# Substitutions in an antibody Fv against a glyoxalase-family protein

A tryptophan near the N terminus marks the target site, at the start of a helix that mixes nonpolar and polar side chains. The target is a glyoxalase/fosfomycin resistance/dioxygenase domain-containing protein from Pseudomonadota, and the binder is an antibody Fv. All structures and outcomes here are computed predictions, and no binding has been measured.

Target sequence: MVALKARTWLVAQTFHATALAHGGKSEGAPGLRPHYGKDFYVAYVRDPDGNKLAAVCRGFVELQEASS

Starting design: VH: QVQLQESGPGLVKPSQTLSLTCSFSGFSLSTDDPNIGWIRQPSGKGLEWLAHIFEGDLKAYNPSLKSRLTISKDTSKNQVSLKITSVTAADTAVYFCARILDQKGAFDSWGQGTLVTVSS VL: DIQMTQSTSSLSASVGDRVTITCRASQSISNNLNWYQQKPGKAVKLLIYWASRLQSGVPSRFSGSGSGTDYTLTISSLQQEDFATYFCQQFYLLPWTFGQGTKLEIK

The two are predicted to dock like this:
Amino acid sequence: MVALKARTWLVAQTFHATALAHGGKSEGAPGLRPHYGKDFYVAYVRDPDGNKLAAVCRGFVELQEASS
Amino acid sequence: QVQLQESGPGLVKPSQTLSLTCSFSGFSLSTDDPNIGWIRQPSGKGLEWLAHIFEGDLKAYNPSLKSRLTISKDTSKNQVSLKITSVTAADTAVYFCARILDQKGAFDSWGQGTLVTVSS
Amino acid sequence: DIQMTQSTSSLSASVGDRVTITCRASQSISNNLNWYQQKPGKAVKLLIYWASRLQSGVPSRFSGSGSGTDYTLTISSLQQEDFATYFCQQFYLLPWTFGQGTKLEIK
Repeated sequence: MVALKARTWLVAQTFHATALAHGGKSEGAPGLRPHYGKDFYVAYVRDPDGNKLAAVCRGFVELQEASS
Repeated sequence: QVQLQESGPGLVKPSQTLSLTCSFSGFSLSTDDPNIGWIRQPSGKGLEWLAHIFEGDLKAYNPSLKSRLTISKDTSKNQVSLKITSVTAADTAVYFCARILDQKGAFDSWGQGTLVTVSS
Repeated sequence: DIQMTQSTSSLSASVGDRVTITCRASQSISNNLNWYQQKPGKAVKLLIYWASRLQSGVPSRFSGSGSGTDYTLTISSLQQEDFATYFCQQFYLLPWTFGQGTKLEIK
């Protein structure tokens, strides 16, 4: 599996959509994976040749954090 | 205050290219590098996301319009543009530009829209 | 593509009523859902983001709830200025998609 760095969650989501538009398949929708860290946002795709790719964003935190 | 305003031709003939411009005040492409998207609404119908453009000219397009869309930034004019090639009557709609706030995942500021009619 | 369905296209109500507008996604969207208000001749207004977060400047009578595929917008005591069309929108996957809208009309 090849993992690519994404600056923002929007980049990771766009990577996923672009891969699907070019004949790839989703291997995991863009989203947080808290078991890898609270800010770990990732998308997984399989390209038409069968390669598994990931776009990983660090630093994205959901706005659900409690306000105090 | 953040304000966006669409500018367009009003009327376009079938098979021509539709060109739209989004102008801004209250923020700047060169300093704020905002995320800008385009949405359209045919008369009496729902909203359709068309495209957005991010920092460093990263772009996404709605695949339902295939390769007919081109979005670009002009930082010197503080404008974002959208082109739609080979228009038909199905492209008749009100066109909106809007800012996307990264942390909200939302279009937080919209222009008032510009009507484009595709007619012979 | 994720389809967003607002099963009620038009709703009649009176000032003071409690109003609930529903939105269903064709798959789970993990609260990646926004609500917008549209009035003729005016810019579209963001009301609710991330399913339940109130946008700055939006009256507290508006609230959002739901999870998975089912989401609701509630207006606790309808005001004259709330008669408009309301759209949900998912940002879970591109292409981002909107519900077809629910028009709230004066009874």

Binder residues are marked HC (heavy chain) or LC (light chain), and unmarked residues belong to the target. Numbering runs sequentially along each chain and follows no antibody scheme. The starting design serves as the first running best.

## HC F54I

The first candidate puts isoleucine in place of HC F54, a CDR-H2 residue resting on target L10. The change seems to help predicted binding greatly, and the candidate becomes the running best. HC I54 reaches L10, V11 and T14, and HC N35 also meets L10, although HC Q103 leaves L63. A compact, branched side chain probably fits this helix face better than a flat ring.

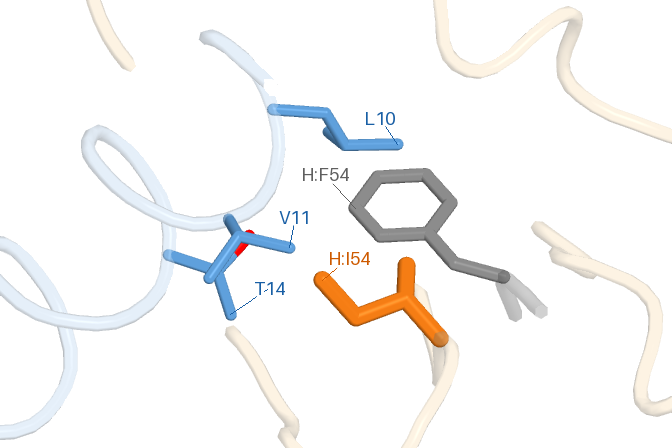
HC F54I is shown with the old side chain in gray, the new one in orange and target L10, V11 and T14 in blue. Only one of the repeated predictions is pictured each time, with dashes for its possible hydrogen bonds; the text counts only contacts that most of the models share.

## LC W50V

Valine replaces LC W50, which lies against target W9 from CDR-L2. In this mutant, predicted binding is diminished, so the tryptophan stays. Valine touches Q64 but not W9, suggesting that it is too short to stand in for the indole.

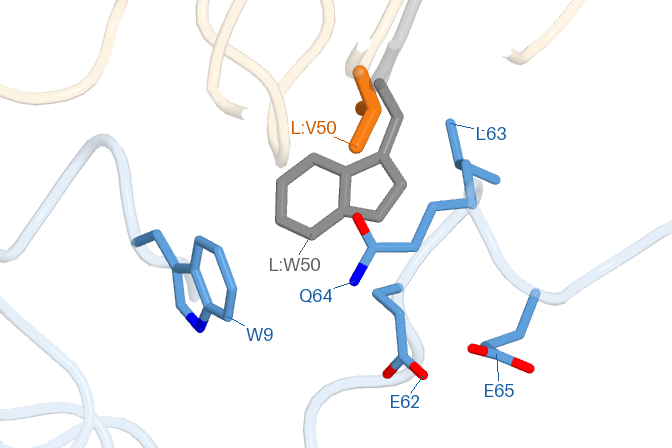
LC W50V is shown with target W9, E62, L63, Q64 and E65.

## HC Q103D

HC Q103, in CDR-H3, contacts target F60 and here becomes aspartate. Against the running best, the predicted outcome is a wash, and the substitution is not kept. Aspartate has no stable target partner, while LC R53 picks up L63. The F60 contact appears either minor or easily offset.

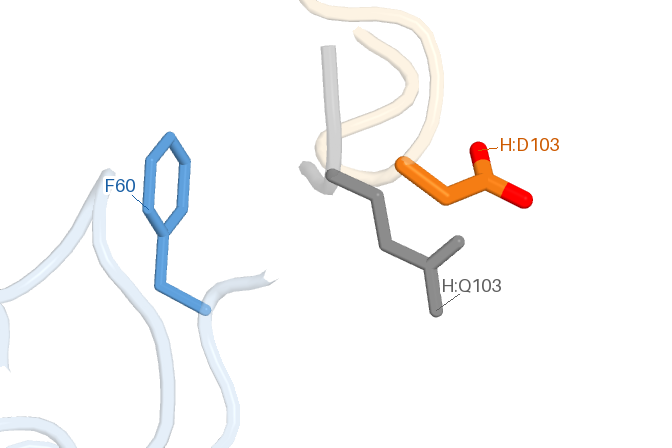
HC Q103D is shown with target F60.

## HC I54R

Arginine replaces HC I54, which covers target L10, V11 and T14. The change seems to hurt modelled binding severely, and isoleucine remains. Arginine keeps L10 and T14 but loses V11, and the pose shifts. Hydrogen bonds to T8 and Q64 appear elsewhere, but the losses include a salt bridge from HC D102 to R7. A long, charged side chain is probably a poor match for this largely nonpolar patch.

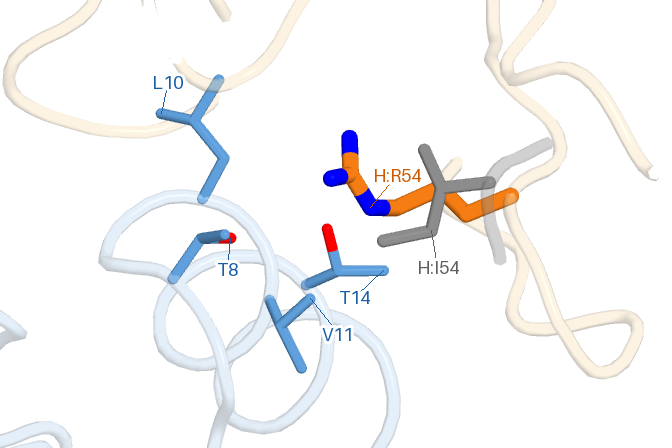
HC I54R is shown with target T8, L10, V11 and T14.

## HC E55D

This substitution shortens HC E55, a CDR-H2 residue that forms a salt bridge with target R7 and touches V11. Predicted binding is preserved in the mutant, and the running best is unchanged. Aspartate makes both contacts, although HC D102 loses its own bridge to R7. Either acid seems able to serve here.

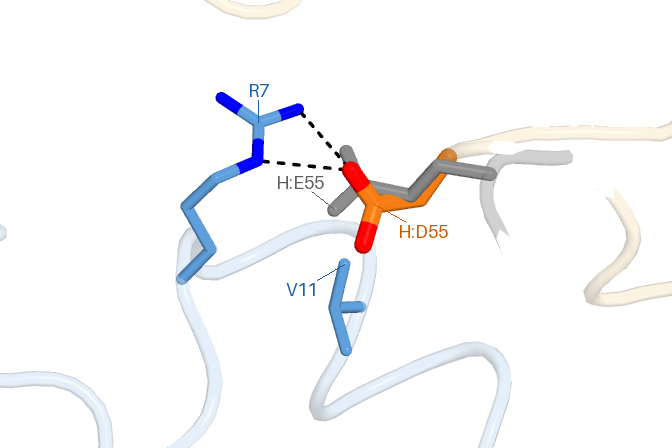
HC E55D is shown with target R7 and V11.

## HC G105E

Glutamate replaces HC G105, a CDR-H3 residue with no consistent target contact. The predicted outcome is a gain over the running best, and the substitution is carried forward.

HC E105 hydrogen-bonds to the backbone of W9 and L10 and lies against W9, L10 and F60. Backbone NH groups in the first turn of a helix lack partners within it, so a carboxylate plausibly caps them. Elsewhere, HC L58 gains F15 and T18 and HC Q103 gains a backbone hydrogen bond to Q64, while HC N35 leaves L10 and HC E55 leaves V11.

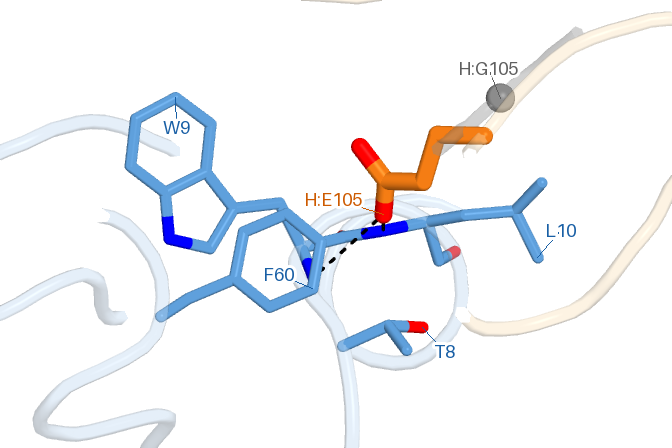
HC G105E is shown with target T8, W9, L10 and F60, with the earlier binder superimposed on the new pose.

## LC N32W

LC N32, in CDR-L1, sits against target W9 and here becomes tryptophan. The change seems to hurt predicted binding badly and is dropped. The indole touches both W9 and F60, but LC S30 loses W9, LC Y92 no longer rests on Y41, and LC R53 loses a hydrogen bond to the E65 backbone. The added bulk may unsettle neighboring light-chain contacts.

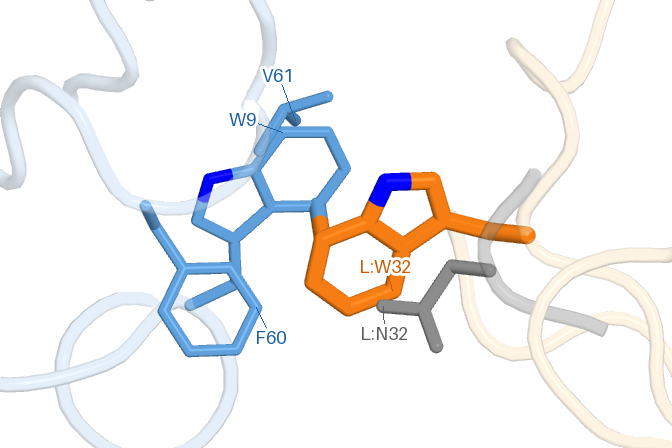
LC N32W is shown with target W9, F60 and V61.

## HC L58A

Alanine replaces HC L58, which spans target T14, F15 and T18 from CDR-H2. The mutant's predicted binding is sharply diminished, so leucine is retained. Alanine only grazes T14 and T18 and misses F15. A new contact between HC H52 and L10 apparently cannot make up for the lost nonpolar cover.

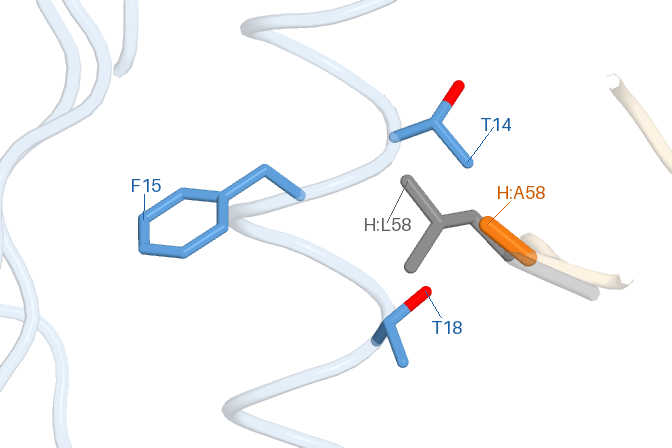
HC L58A is shown with target T14, F15 and T18.

## LC F91W

This candidate enlarges LC F91, a CDR-L3 residue that touches target L10 and hydrogen-bonds to Q13 through its backbone. Relative to the running best, the computed outcome is a large loss, and the candidate is set aside. Tryptophan keeps the Q13 bond but trades L10 for W9. HC E105 and LC S30 both stop resting on W9, which suggests that the larger ring crowds them.

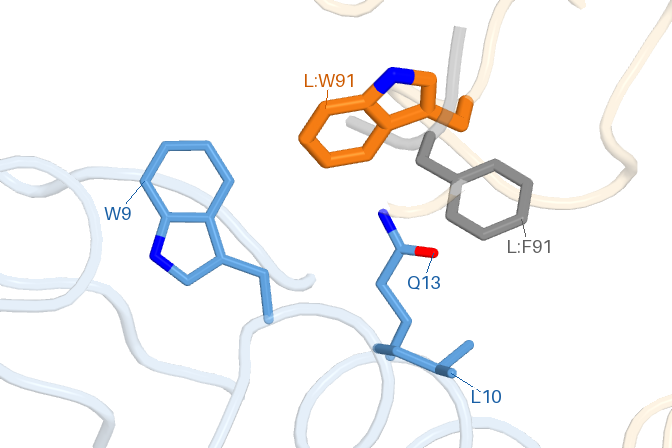
LC F91W is shown with target W9, L10 and Q13.

## LC F91S

The same LC F91, with its ring on target L10 and its backbone bonded to Q13, now becomes serine. The change seems to help predicted binding, and this candidate becomes the running best. Serine keeps only the Q13 bond, while HC H52 gains contact with L10. The useful interaction appears to come from the backbone, and a ring may cost more in crowding than it returns in contact.

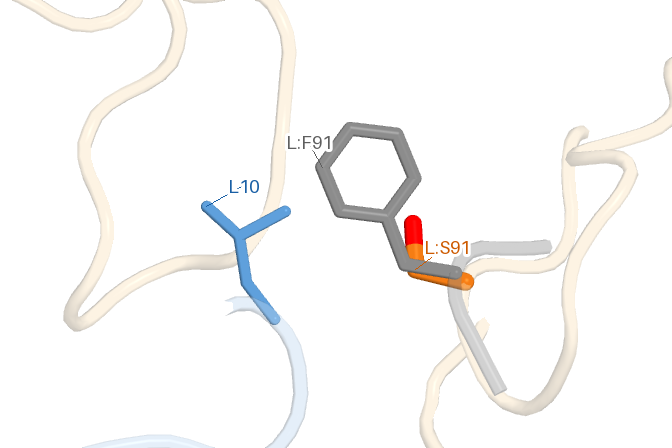
LC F91S is shown with target L10.

## LC W50V alongside HC E105 and LC S91

Valine again replaces LC W50, which by now contacts target W9, F60, V61 and Q64. Modelled binding is greatly diminished in the mutant, and tryptophan stays. Valine merely brushes Q64, LC S30 loses W9, and LC R53 loses its hydrogen bond to the Q64 backbone. The penalty is larger than before, probably because the indole now covers more of the target.

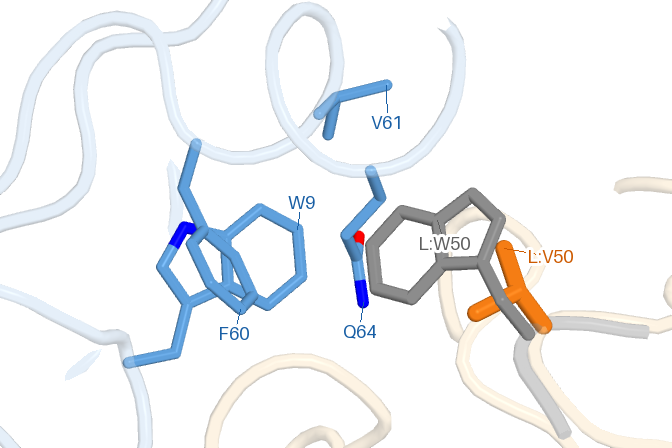
LC W50V is shown with target W9, F60, V61 and Q64.

## LC S30V

LC S30, a CDR-L1 neighbor of target W9, becomes valine. The predicted outcome is level with the running best, which keeps its serine. Valine holds W9 and adds L32, but this extra nonpolar contact seems to be worth little.

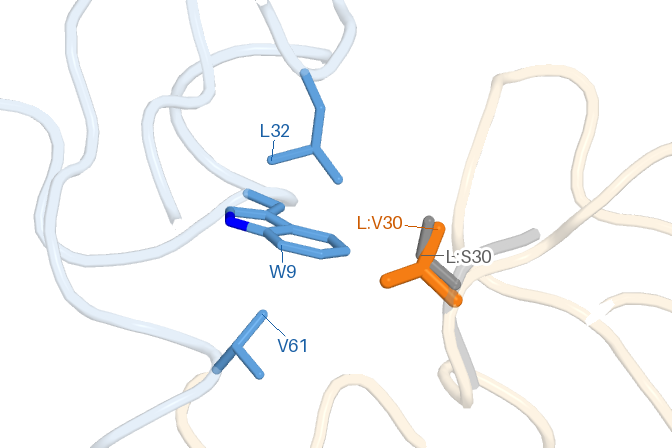
LC S30V is shown with target W9, L32 and V61.

## LC Y92L

Leucine replaces LC Y92 in CDR-L3. The tyrosine lies against target W9, L32 and Y41, and it hydrogen-bonds to the L32 backbone and, through its own backbone, to Q13 and Y41. The change seems to hurt predicted binding and is not kept. Leucine retains both of its backbone bonds and still touches W9 and L32, but loses the L32 hydrogen bond and the packing against Y41. Both the ring and its hydroxyl probably contribute.

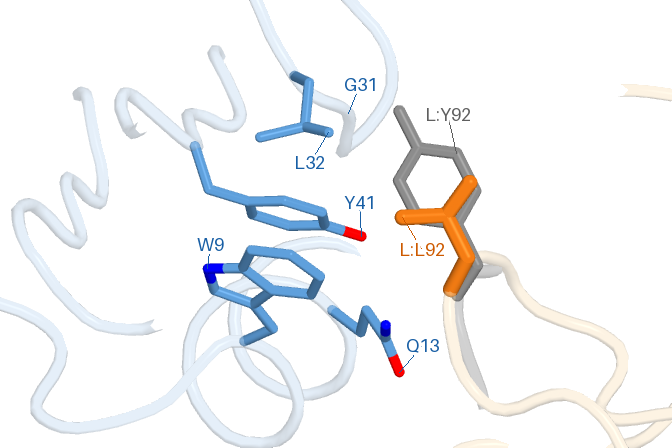
LC Y92L is shown with target W9, Q13, G31, L32 and Y41.

## LC S91H

Histidine replaces LC S91, whose only target contact is its backbone hydrogen bond to Q13. This mutant's predicted binding is strongly diminished, so serine remains. The bond persists, and the contacts do not explain the drop. Limited room is a reasonable inference, since serine outperforms all three ring side chains examined here.

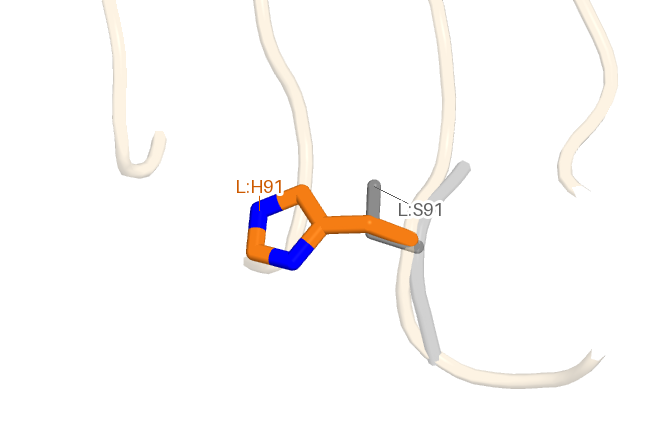
LC S91H is shown with no target residue near enough to be drawn.

## LC L94F

LC L94, in CDR-L3, rests on target Q13 and here becomes phenylalanine. Compared with the running best, the predicted outcome is a loss, and leucine stays. The ring reaches L10, Q13, T14 and A17, and LC Y92 gains G31, but HC L58 loses F15. The larger side chain may disturb how the helix sits against the heavy chain, despite touching more of it.

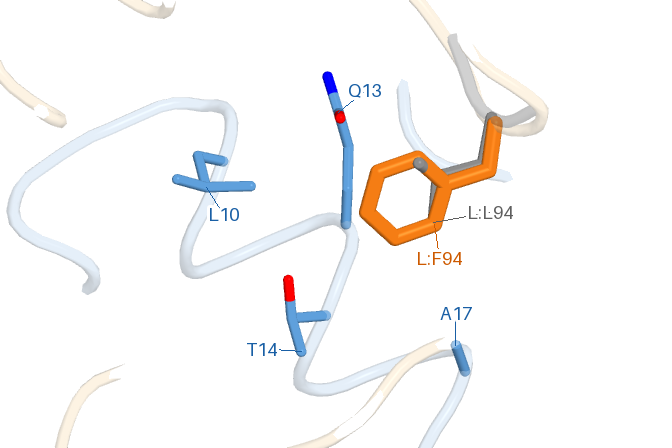
LC L94F is shown with target L10, Q13, T14 and A17.

## HC K59E

This substitution reverses the charge of HC K59, a CDR-H2 residue whose backbone hydrogen-bonds to target T18. The change seems to do essentially nothing to predicted binding and is not adopted. Glutamate makes the same backbone bond, which probably explains why the charge matters so little.

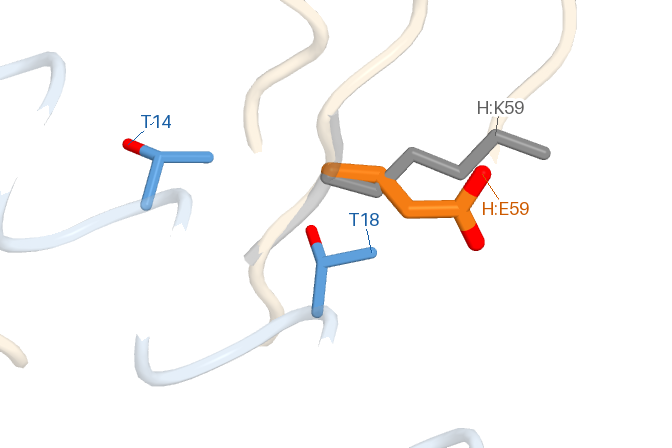
HC K59E is shown with target T14 and T18.

## HC E105P

Proline replaces HC E105, which bonds to the backbone of target W9 and L10 and touches both residues and F60. Computed binding is diminished in the mutant, and glutamate is retained. Proline contacts only L10, several other contacts rearrange, and HC L58 loses T14 and F15. Its side chain cannot accept hydrogen bonds, so the result fits the proposed capping role of glutamate.

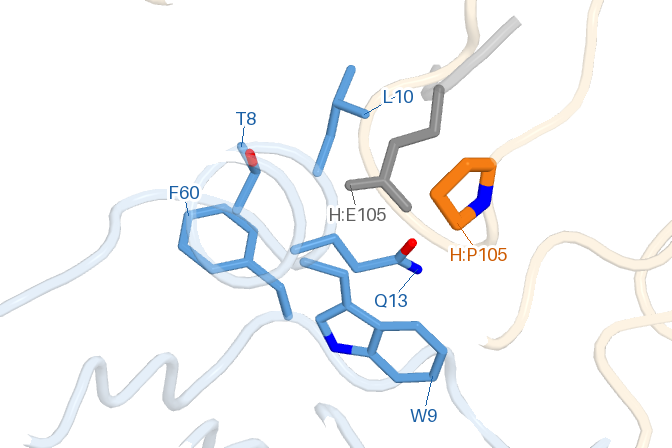
HC E105P is shown with target T8, W9, L10, Q13 and F60.

## HC Q103D alongside HC E105 and LC S91

Aspartate again replaces HC Q103, which now hydrogen-bonds to target Q64 through its backbone. The predicted outcome is a wash, and the running best stands. Aspartate preserves the bond, suggesting that the glutamine side chain adds little in either setting.

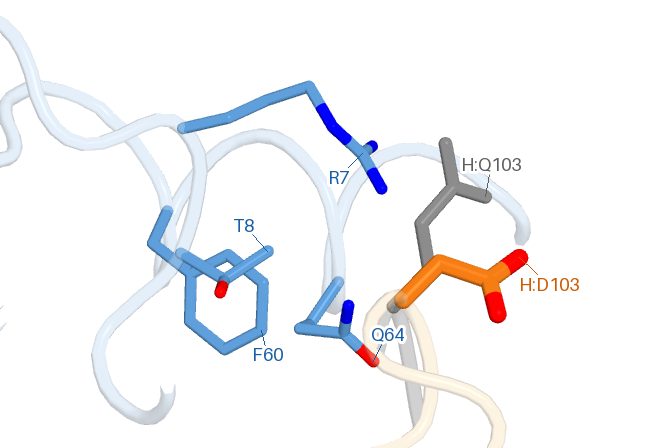
HC Q103D is shown with target R7, T8, F60 and Q64.

## The design with HC F54I, HC G105E and LC F91S

The best design overall carries these three substitutions. Its predicted binding is far better than that of the start, and its interface is modelled with confidence.

Final design: VH: QVQLQESGPGLVKPSQTLSLTCSFSGFSLSTDDPNIGWIRQPSGKGLEWLAHIIEGDLKAYNPSLKSRLTISKDTSKNQVSLKITSVTAADTAVYFCARILDQKEAFDSWGQGTLVTVSS VL: DIQMTQSTSSLSASVGDRVTITCRASQSISNNLNWYQQKPGKAVKLLIYWASRLQSGVPSRFSGSGSGTDYTLTISSLQQEDFATYFCQQSYLLPWTFGQGTKLEIK

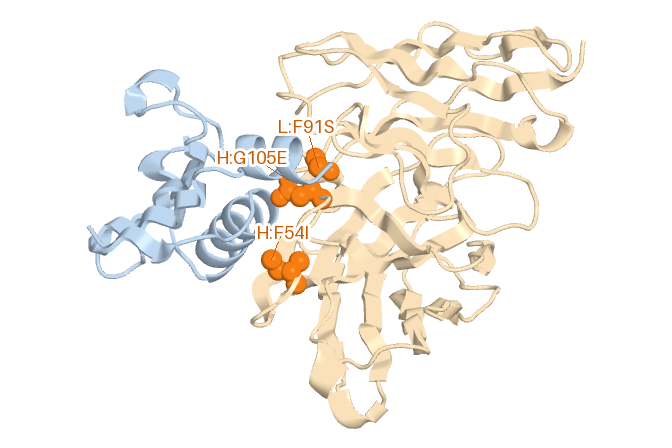
The whole final complex is shown with the target in pale blue, the binder in pale orange and the side chains that differ from the start as orange spheres.

## What the target wants from a binder

Along the target helix, the predictions favor medium-sized aliphatic side chains: isoleucine at HC 54 over L10, V11 and T14, and leucine at HC 58 over T14, F15 and T18. At the start of the helix, they favor glutamate at HC 105, bonded to the backbone of W9 and L10. Around W9, they favor the aromatics LC W50 and LC Y92, and beside Q13 a small residue, serine, at LC 91.

The predictions disfavor arginine or phenylalanine at HC 54, rings at LC 91, tryptophan at LC 32, phenylalanine at LC 94, and glycine or proline at HC 105. Shrinking HC L58, LC W50 or LC Y92 is also expected to weaken binding. HC 55, HC 59, HC 103 and LC 30 tolerate the substitutions examined. Overall, the modelled site favors side chains that fit without displacing their neighbors over those that simply touch more of the target.